# Editing a nanobody against a Lactobacillus FMN-binding domain-containing protein

Target, FMN-binding domain-containing protein from Lactobacillus: MKFKPGCYHAKIDNPAKLQVDLKVNTDTILAVNIDTWDGEKHIEQAIKDVFCGQILEKQSVNIDGVSSASILTKGVKSVVGSALADAMVE

Starting nanobody binder, numbered sequentially along the chain: QLQLVESGGGLVQAGGSLRLSCTASGSAIRMGWFRQGPGKEREFVASISYSGGSIYYADSVKGRFTISRDNAKNTLYLQMNSLKSEDTAVYYCAAIARDSSGIYKWHWGKGTRVTVSS

Modelled complex:
Amino acid sequence: MKFKPGCYHAKIDNPAKLQVDLKVNTDTILAVNIDTWDGEKHIEQAIKDVFCGQILEKQSVNIDGVSSASILTKGVKSVVGSALADAMVE
Amino acid sequence: QLQLVESGGGLVQAGGSLRLSCTASGSAIRMGWFRQGPGKEREFVASISYSGGSIYYADSVKGRFTISRDNAKNTLYLQMNSLKSEDTAVYYCAAIARDSSGIYKWHWGKGTRVTVSS
């Protein structure tokens, strides 16, 4: 049993103002959405497709970066990692 | 709108092999297989990108199961070898797409039953 089933939310302020909603069952990431917060410019849809698609496909935060968005990639890893840590059984 | 139809399930002896197929009605970012055993929650089995270049397996099936796809036929495959009783489950074809609310998630087929007898 890898996760406590449920919905999880996390926010970070650095390196970017990001938030995540995550749904998991006992061992699988079922759903994800990633947004900015505090009036920050929304993530472009094509970039969000890449990040969210990779998280669901890879079942981890080990995503490949988008070439012109290295700071955003680091932020996404951090905010998704925070939500997954809250979901973990141990 | 996205429809996923599985086939190829059945009864097989432990140690045996079975190949599942799934035909998709439209485009998806990624496709994969999940399963739900008796009294268990649905669990991830394997996924593959549209290009076939990115493949992931659950630890419990690595080395025994192979996912592949044929984009010309819009069809996803799961080759299951060295089957164990623990593999008994309904197997669901799944695809990653955005829903109408903009949330990224796996979308599901109706499933095909696999029973592994000892």

All structures and outcomes here are predicted by computation, and none has been checked by experiment.

## Y to L at position 56, Y to F at position 104

With leucine and phenylalanine replacing these tyrosines, the variant ranks lower than the starting design, which remains the parent sequence. Binder Y56 originally rests against target E57 and K58. Binder Y104 lies against target helix residues K48, D49 and C52, hydrogen-bonds to D49, and pairs its backbone with target V32.

The variant has no reliable pose. Phenylalanine keeps the ring but lacks the hydroxyl, so losing hydrogen bonds to target D49 may matter, although either edit could be responsible.

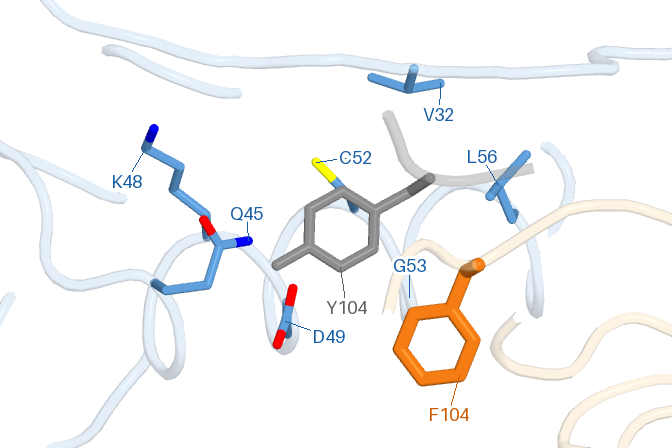
Y to F at position 104 near target V32, K48, D49 and C52, with the old side chain gray, the new one orange and target residues blue. Only one of the repeated predictions is pictured each time, with dashes for its possible hydrogen bonds; the text counts only contacts that most of the models share.

## S to N at position 47, W to I at position 106

Asparagine and isoleucine leave the ranking about level, and neither is kept. Binder S47 hydrogen-bonds to the backbone of target E57, while the longer N47 both bonds to that residue and packs against it. Binder I106 preserves tryptophan's contacts with target L30 and L56 and adds a backbone hydrogen bond to L30. Binder Y56 loses its packing against target E57. A large aromatic ring at 106 seems dispensable, at least in this pairing.

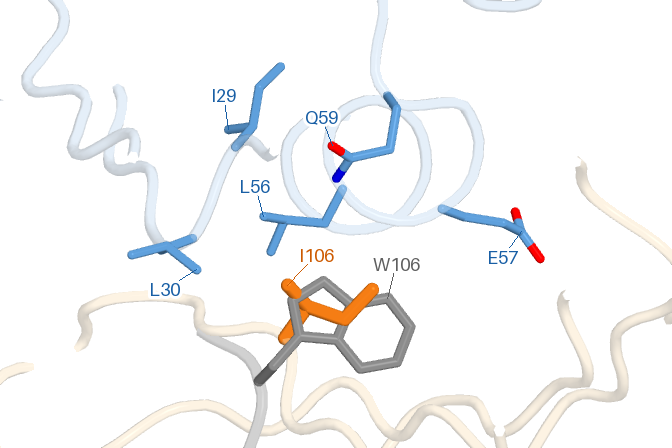
W to I at position 106, near target L30 and L56.

## R to Y at position 30

Tyrosine in place of arginine ranks lower. Binder R30 lies against target E57 and forms a salt bridge with it, whereas the variant cannot be placed with confidence. A neutral ring cannot replace that charge pairing, which may explain the drop.

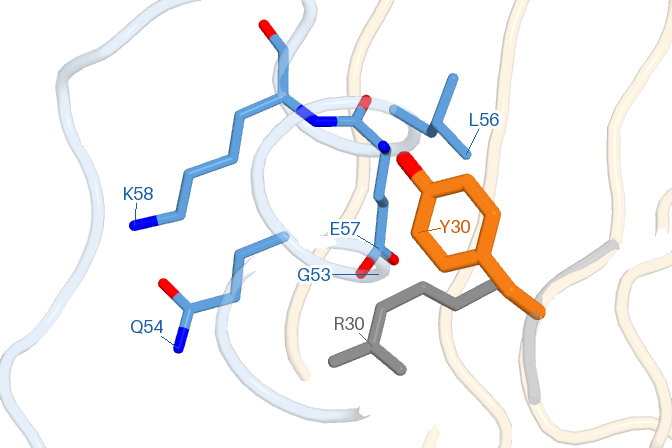
R to Y at position 30, overlaid on the parent pose near target G53 and E57.

## G to E at position 52, K to E at position 105

The variant with two new glutamates ranks higher and becomes the parent sequence. Binder G52 has no stable target contact, and E52 only grazes target V50 and Q54. Binder position 105 packs against target A31 before and after its charge is reversed. These contacts do not explain the gain, and neither edit can be credited alone.

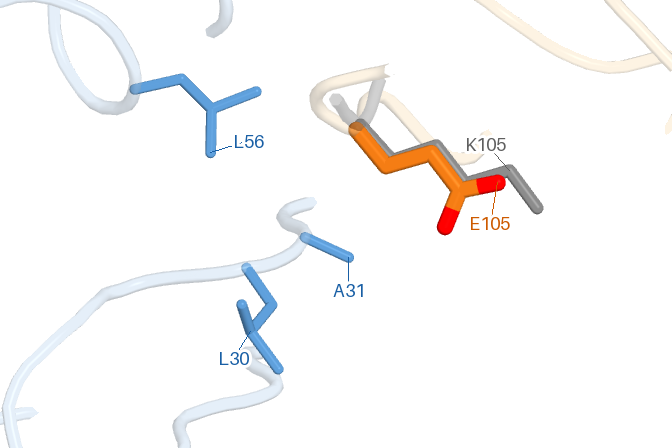
K to E at position 105, near target L30 and A31.

## R to K at position 30, R to L at position 98

Exchanging these arginines for lysine and leucine gives a variant that ranks far lower. In the parent, binder R30 forms a salt bridge with target E57, while binder R98 forms another with target D49 and leans on Q45. No dependable pose emerges after the edits. Leucine removes one charge, and lysine keeps the other with less reach and fewer hydrogen-bond donors, so both links to the acidic helix may suffer.

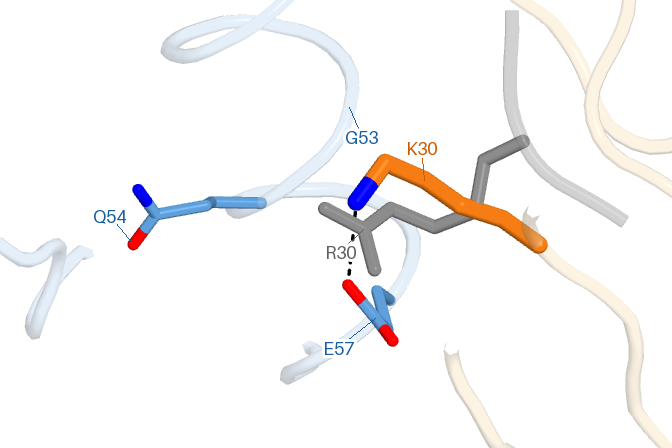
R to K at position 30, near target G53, Q54 and E57.

## G to R at position 53, I to T at position 103

Arginine and threonine together rank higher, and both join the parent sequence. Binder position 53 makes no lasting target contact in either form. Binder T103, like the isoleucine before it, only brushes target strand residues A31, V32 and N33.

Elsewhere, binder Y104 gains a hydrogen bond to the backbone of target D49, while binder E43 approaches the like charge of target D27. The edits may help indirectly by settling the loop that carries Y104, but their own contacts offer no explanation.

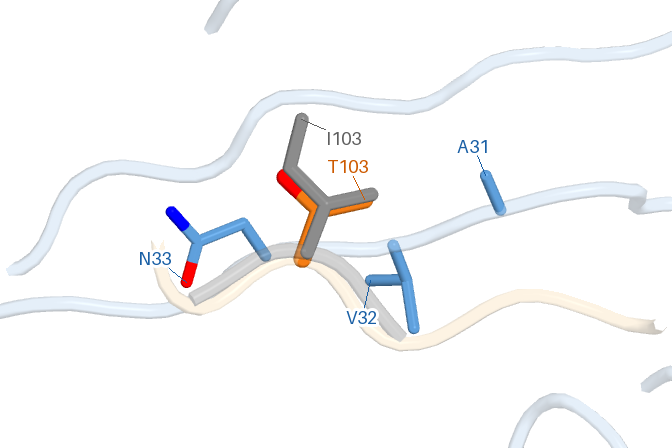
I to T at position 103, beside target A31, V32 and N33.

## S to Y at position 49, Y to K at position 56

This tyrosine and lysine variant ranks about the same as the parent sequence, which stays in place. Binder Y49 hydrogen-bonds to target E57, which serine hardly reaches. Binder K56 trades tyrosine's packing against target E57 and K58 for a salt bridge with E57.

Other contacts shift both ways: binder R98 gains a salt bridge with target D49, for example, while binder F34 leaves target T28. The gains and losses may cancel, since new polar bonds must also repay the cost of displacing water.

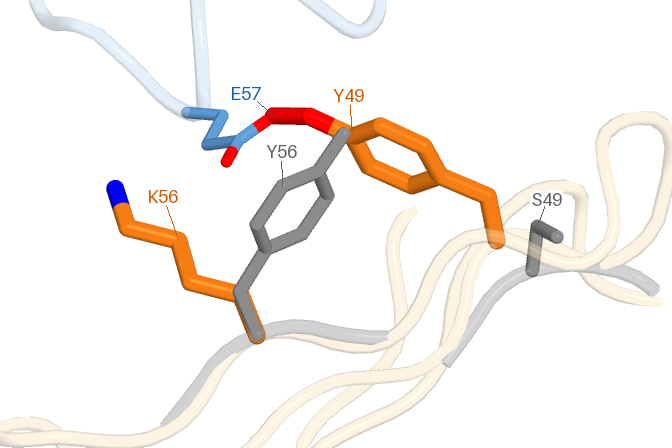
S to Y at position 49 and Y to K at position 56 near target E57, with the parent overlaid on the new pose.

## R to Y at position 30

On the updated parent sequence, this tyrosine ranks far lower. Binder R30 here packs against target G53 as well as E57, its salt-bridge partner, and the variant's placement is uncertain. The same single edit has now lost ground in two backgrounds, suggesting that this site favors a long, positive side chain.

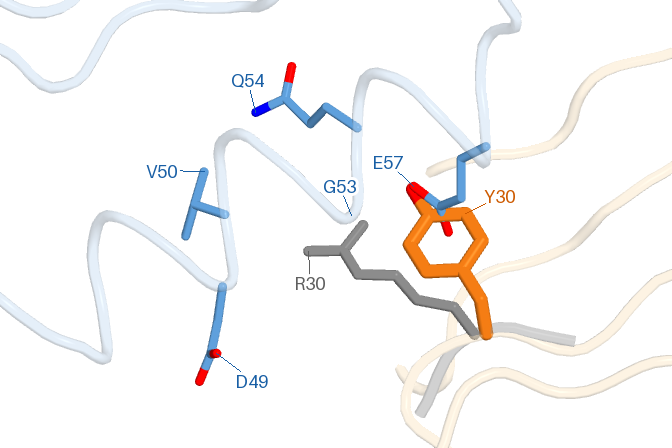
R to Y at position 30, overlaid on the parent pose near target G53, Q54 and E57.

## E to D at position 105

Shortening glutamate to aspartate makes the variant rank far lower. Binder E105 rests against target A31, while D105 yields no trustworthy pose. The charge is unchanged, and both lysine and glutamate make that contact, so length may matter. Aspartate is also less suited to an extended backbone and could disturb the neighbors that pair with the target strand.

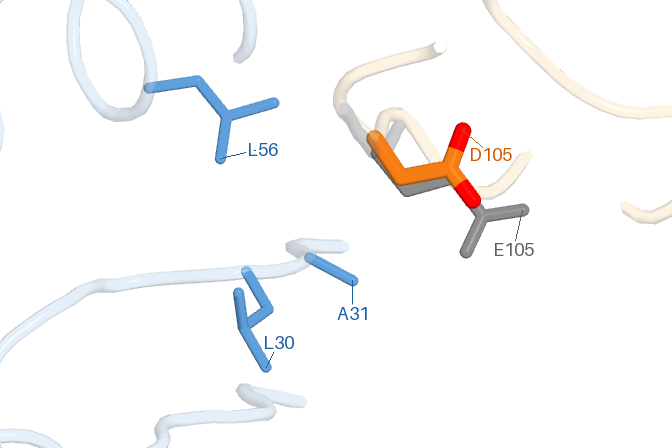
E to D at position 105, near target L30 and A31.

## Y to L at position 56, Y to F at position 104

The leucine and phenylalanine pair ranks far lower than the current parent sequence. Binder Y56 again lies against target E57 and K58, and binder Y104 now hydrogen-bonds to target Q45 as well as D49. The variant's contacts cannot be assigned reliably. The missing hydroxyl at 104 remains a plausible cause, though its effect cannot be separated from losing the ring at 56.

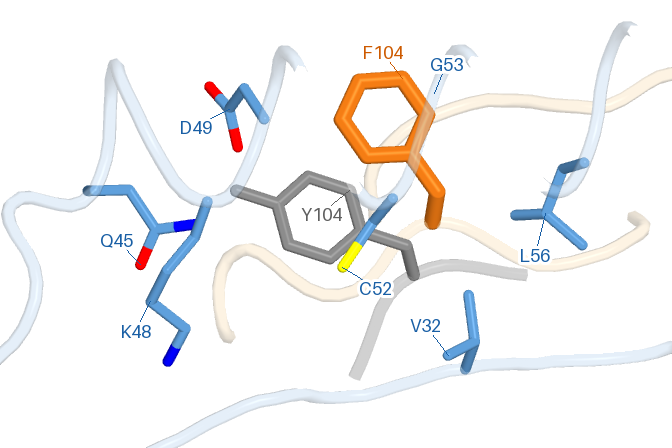
Y to F at position 104, near target Q45, K48, D49 and C52.

## Y to K at position 56, I to M at position 96

Combined with methionine at 96, lysine at 56 ranks far lower. Binder K56 only skims target E57 and D64, giving up tyrosine's packing without the salt bridge it forms alongside binder Y49. Binder M96 keeps isoleucine's contact with target L56 and adds G53.

Meanwhile, binder R30 loses its packing against target G53, and binder F34 moves from target T28 to Q59. This suggests a less favorable seating of the nanobody, which either edit could cause.

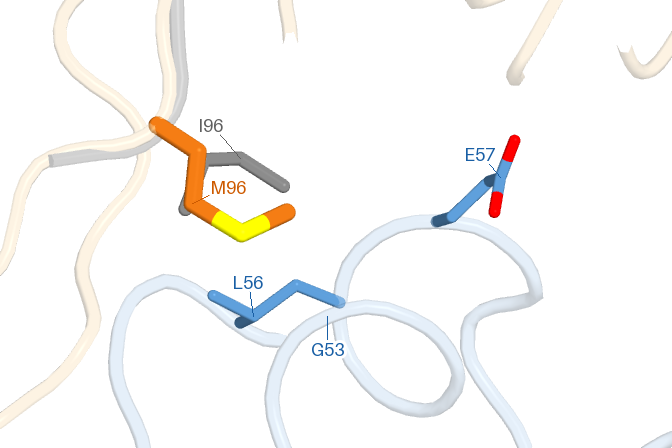
I to M at position 96, near target G53, L56 and E57.

## I to W at position 96, E to L at position 105

With tryptophan and leucine, the variant ranks far lower. The parent sets binder I96 against target L56 and binder E105 against target A31, but the variant finds no convincing pose. Tryptophan may be too bulky beside the helix, or leucine may suit 105 poorly. Added hydrophobicity need not help, even opposite nonpolar residues.

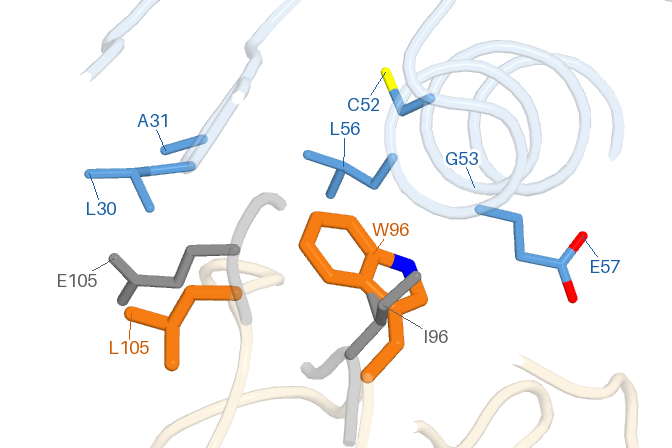
I to W at position 96 and E to L at position 105, overlaid on the parent pose near target A31 and L56.

## R to Y at position 30, T to I at position 103

Introducing tyrosine while restoring isoleucine ranks far lower. Binder R30's salt bridge with target E57 is no longer possible, and the pose is unresolved. Binder T103 has only glancing contact with the target strand. Since tyrosine at 30 causes a large drop alone, this result says little about position 103.

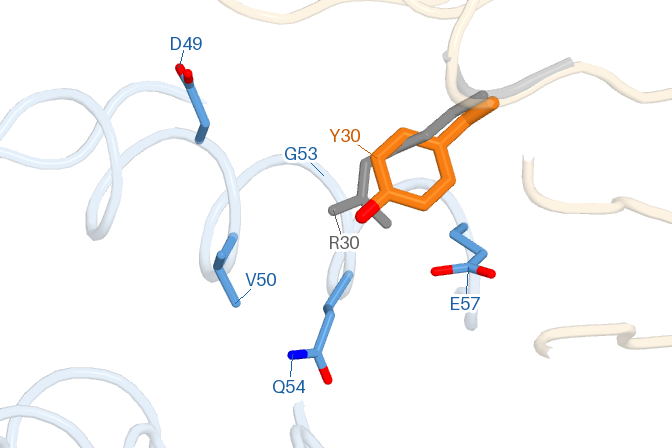
R to Y at position 30, near target G53, Q54 and E57.

## Y to V at position 104

Valine in place of this tyrosine ranks far lower. Binder Y104 links two parts of the target: its backbone pairs with strand residue V32, while it packs against helix residues K48, D49 and C52 and hydrogen-bonds to Q45 and D49. The variant cannot be positioned reliably. Valine retains the backbone groups, so the loss probably reflects the missing ring, hydroxyl or both.

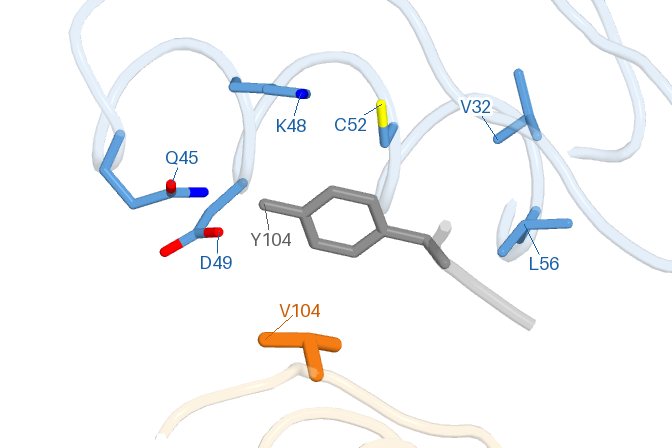
Y to V at position 104, overlaid on the parent pose near target V32, Q45, D49 and C52.

## W to R at position 106

Arginine ranks higher than tryptophan here and is carried into the parent sequence. Binder W106 packs against target L56, hydrogen-bonds to its backbone, and pairs with the backbone of target L30. R106 keeps only the bond to target L56.

Elsewhere, binder I29 gains packing against target D49, binder F44 meets target E57, and binder S47 hydrogen-bonds to E57. Some packing against target N25, T28 and G53 is lost. The benefit may come from a shift along the helix, with flexible arginine still able to donate a hydrogen bond to a backbone carbonyl.

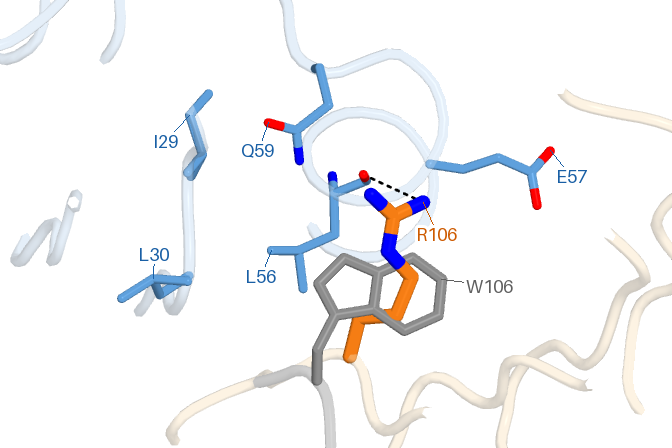
W to R at position 106, near target L30, L56 and E57.

## R to N at position 98, R to K at position 106

The asparagine and lysine variant ranks far lower. In the parent, binder R98 contacts target Q45 and forms a salt bridge with D49, while binder R106 bonds to the backbone of target L56. The new pose is too uncertain to interpret. Asparagine cannot form the salt bridge, and lysine may not reproduce arginine's geometry, but neither effect is isolated.

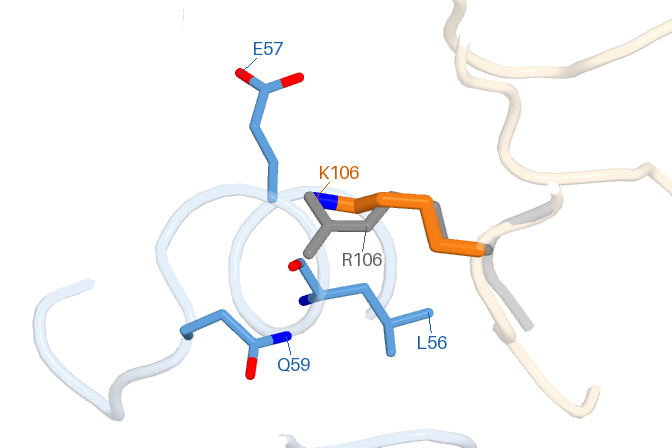
R to K at position 106, overlaid on the parent pose near target L56, E57 and Q59.

## R to N at position 30, G to S at position 102

Asparagine with serine ranks far lower, leaving the parent sequence unchanged. Binder N30 scarcely reaches target G53 and E57, so the salt bridge disappears, and binder F44 also loses its packing against E57. Binder S102, like glycine, only grazes target V32 and N33. The lost arginine is the likelier cause, given the other results at 30, although serine may contribute.

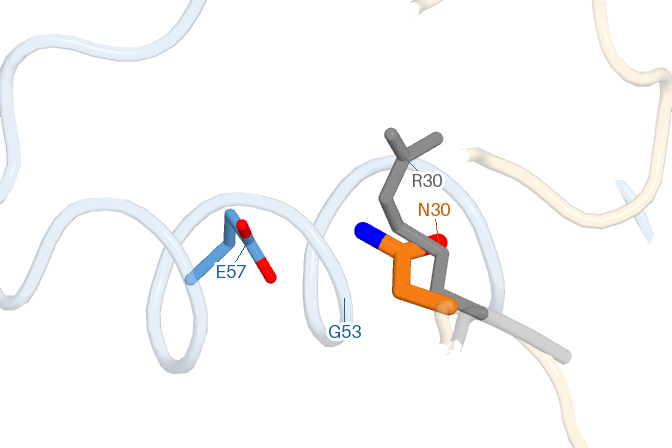
R to N at position 30, near target G53 and E57.

## The resulting design and what the target favors

The best design ranks far higher than the start and has a confidently predicted interface. It carries G to E at position 52, G to R at position 53, I to T at position 103, K to E at position 105 and W to R at position 106.

Final sequence: QLQLVESGGGLVQAGGSLRLSCTASGSAIRMGWFRQGPGKEREFVASISYSERSIYYADSVKGRFTISRDNAKNTLYLQMNSLKSEDTAVYYCAAIARDSSGTYERHWGKGTRVTVSS

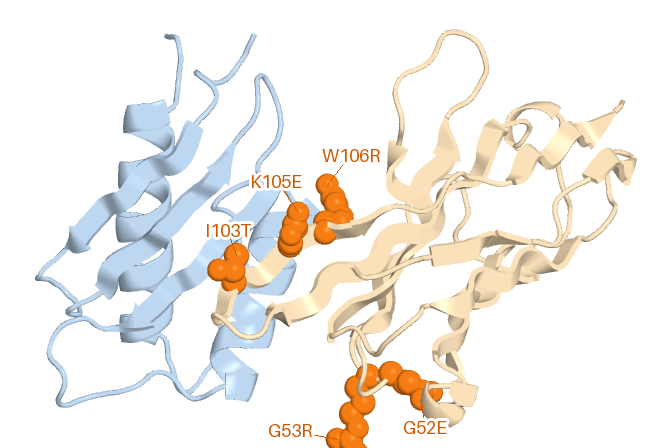
The final complex, with the target pale blue, the binder pale orange and side chains that differ from the start as orange spheres.

The predictions favor a binder that meets the target helix's acidic residues with long, positive side chains: binder R30 opposite target E57, and binder R98 opposite target D49. They favor tyrosine at binder position 104, which packs against and hydrogen-bonds to the helix while its backbone pairs with target V32. Arginine is preferred at binder position 106, where it bonds to the backbone of target L56. Binder I29, F44 and I96 supply nonpolar packing, and binder S47 adds a hydrogen bond to target E57.

The clearest edits to avoid are tyrosine at 30, valine at 104 and aspartate at 105, each of which ranks lower alone. Paired edits also caution, less firmly, against enlarging binder I96, removing the hydroxyl of Y104, or replacing the interface arginines, even with lysine. Binder E52, R53, T103 and E105 are favored as the pairs in which they arrive, although their own contacts do not reveal why.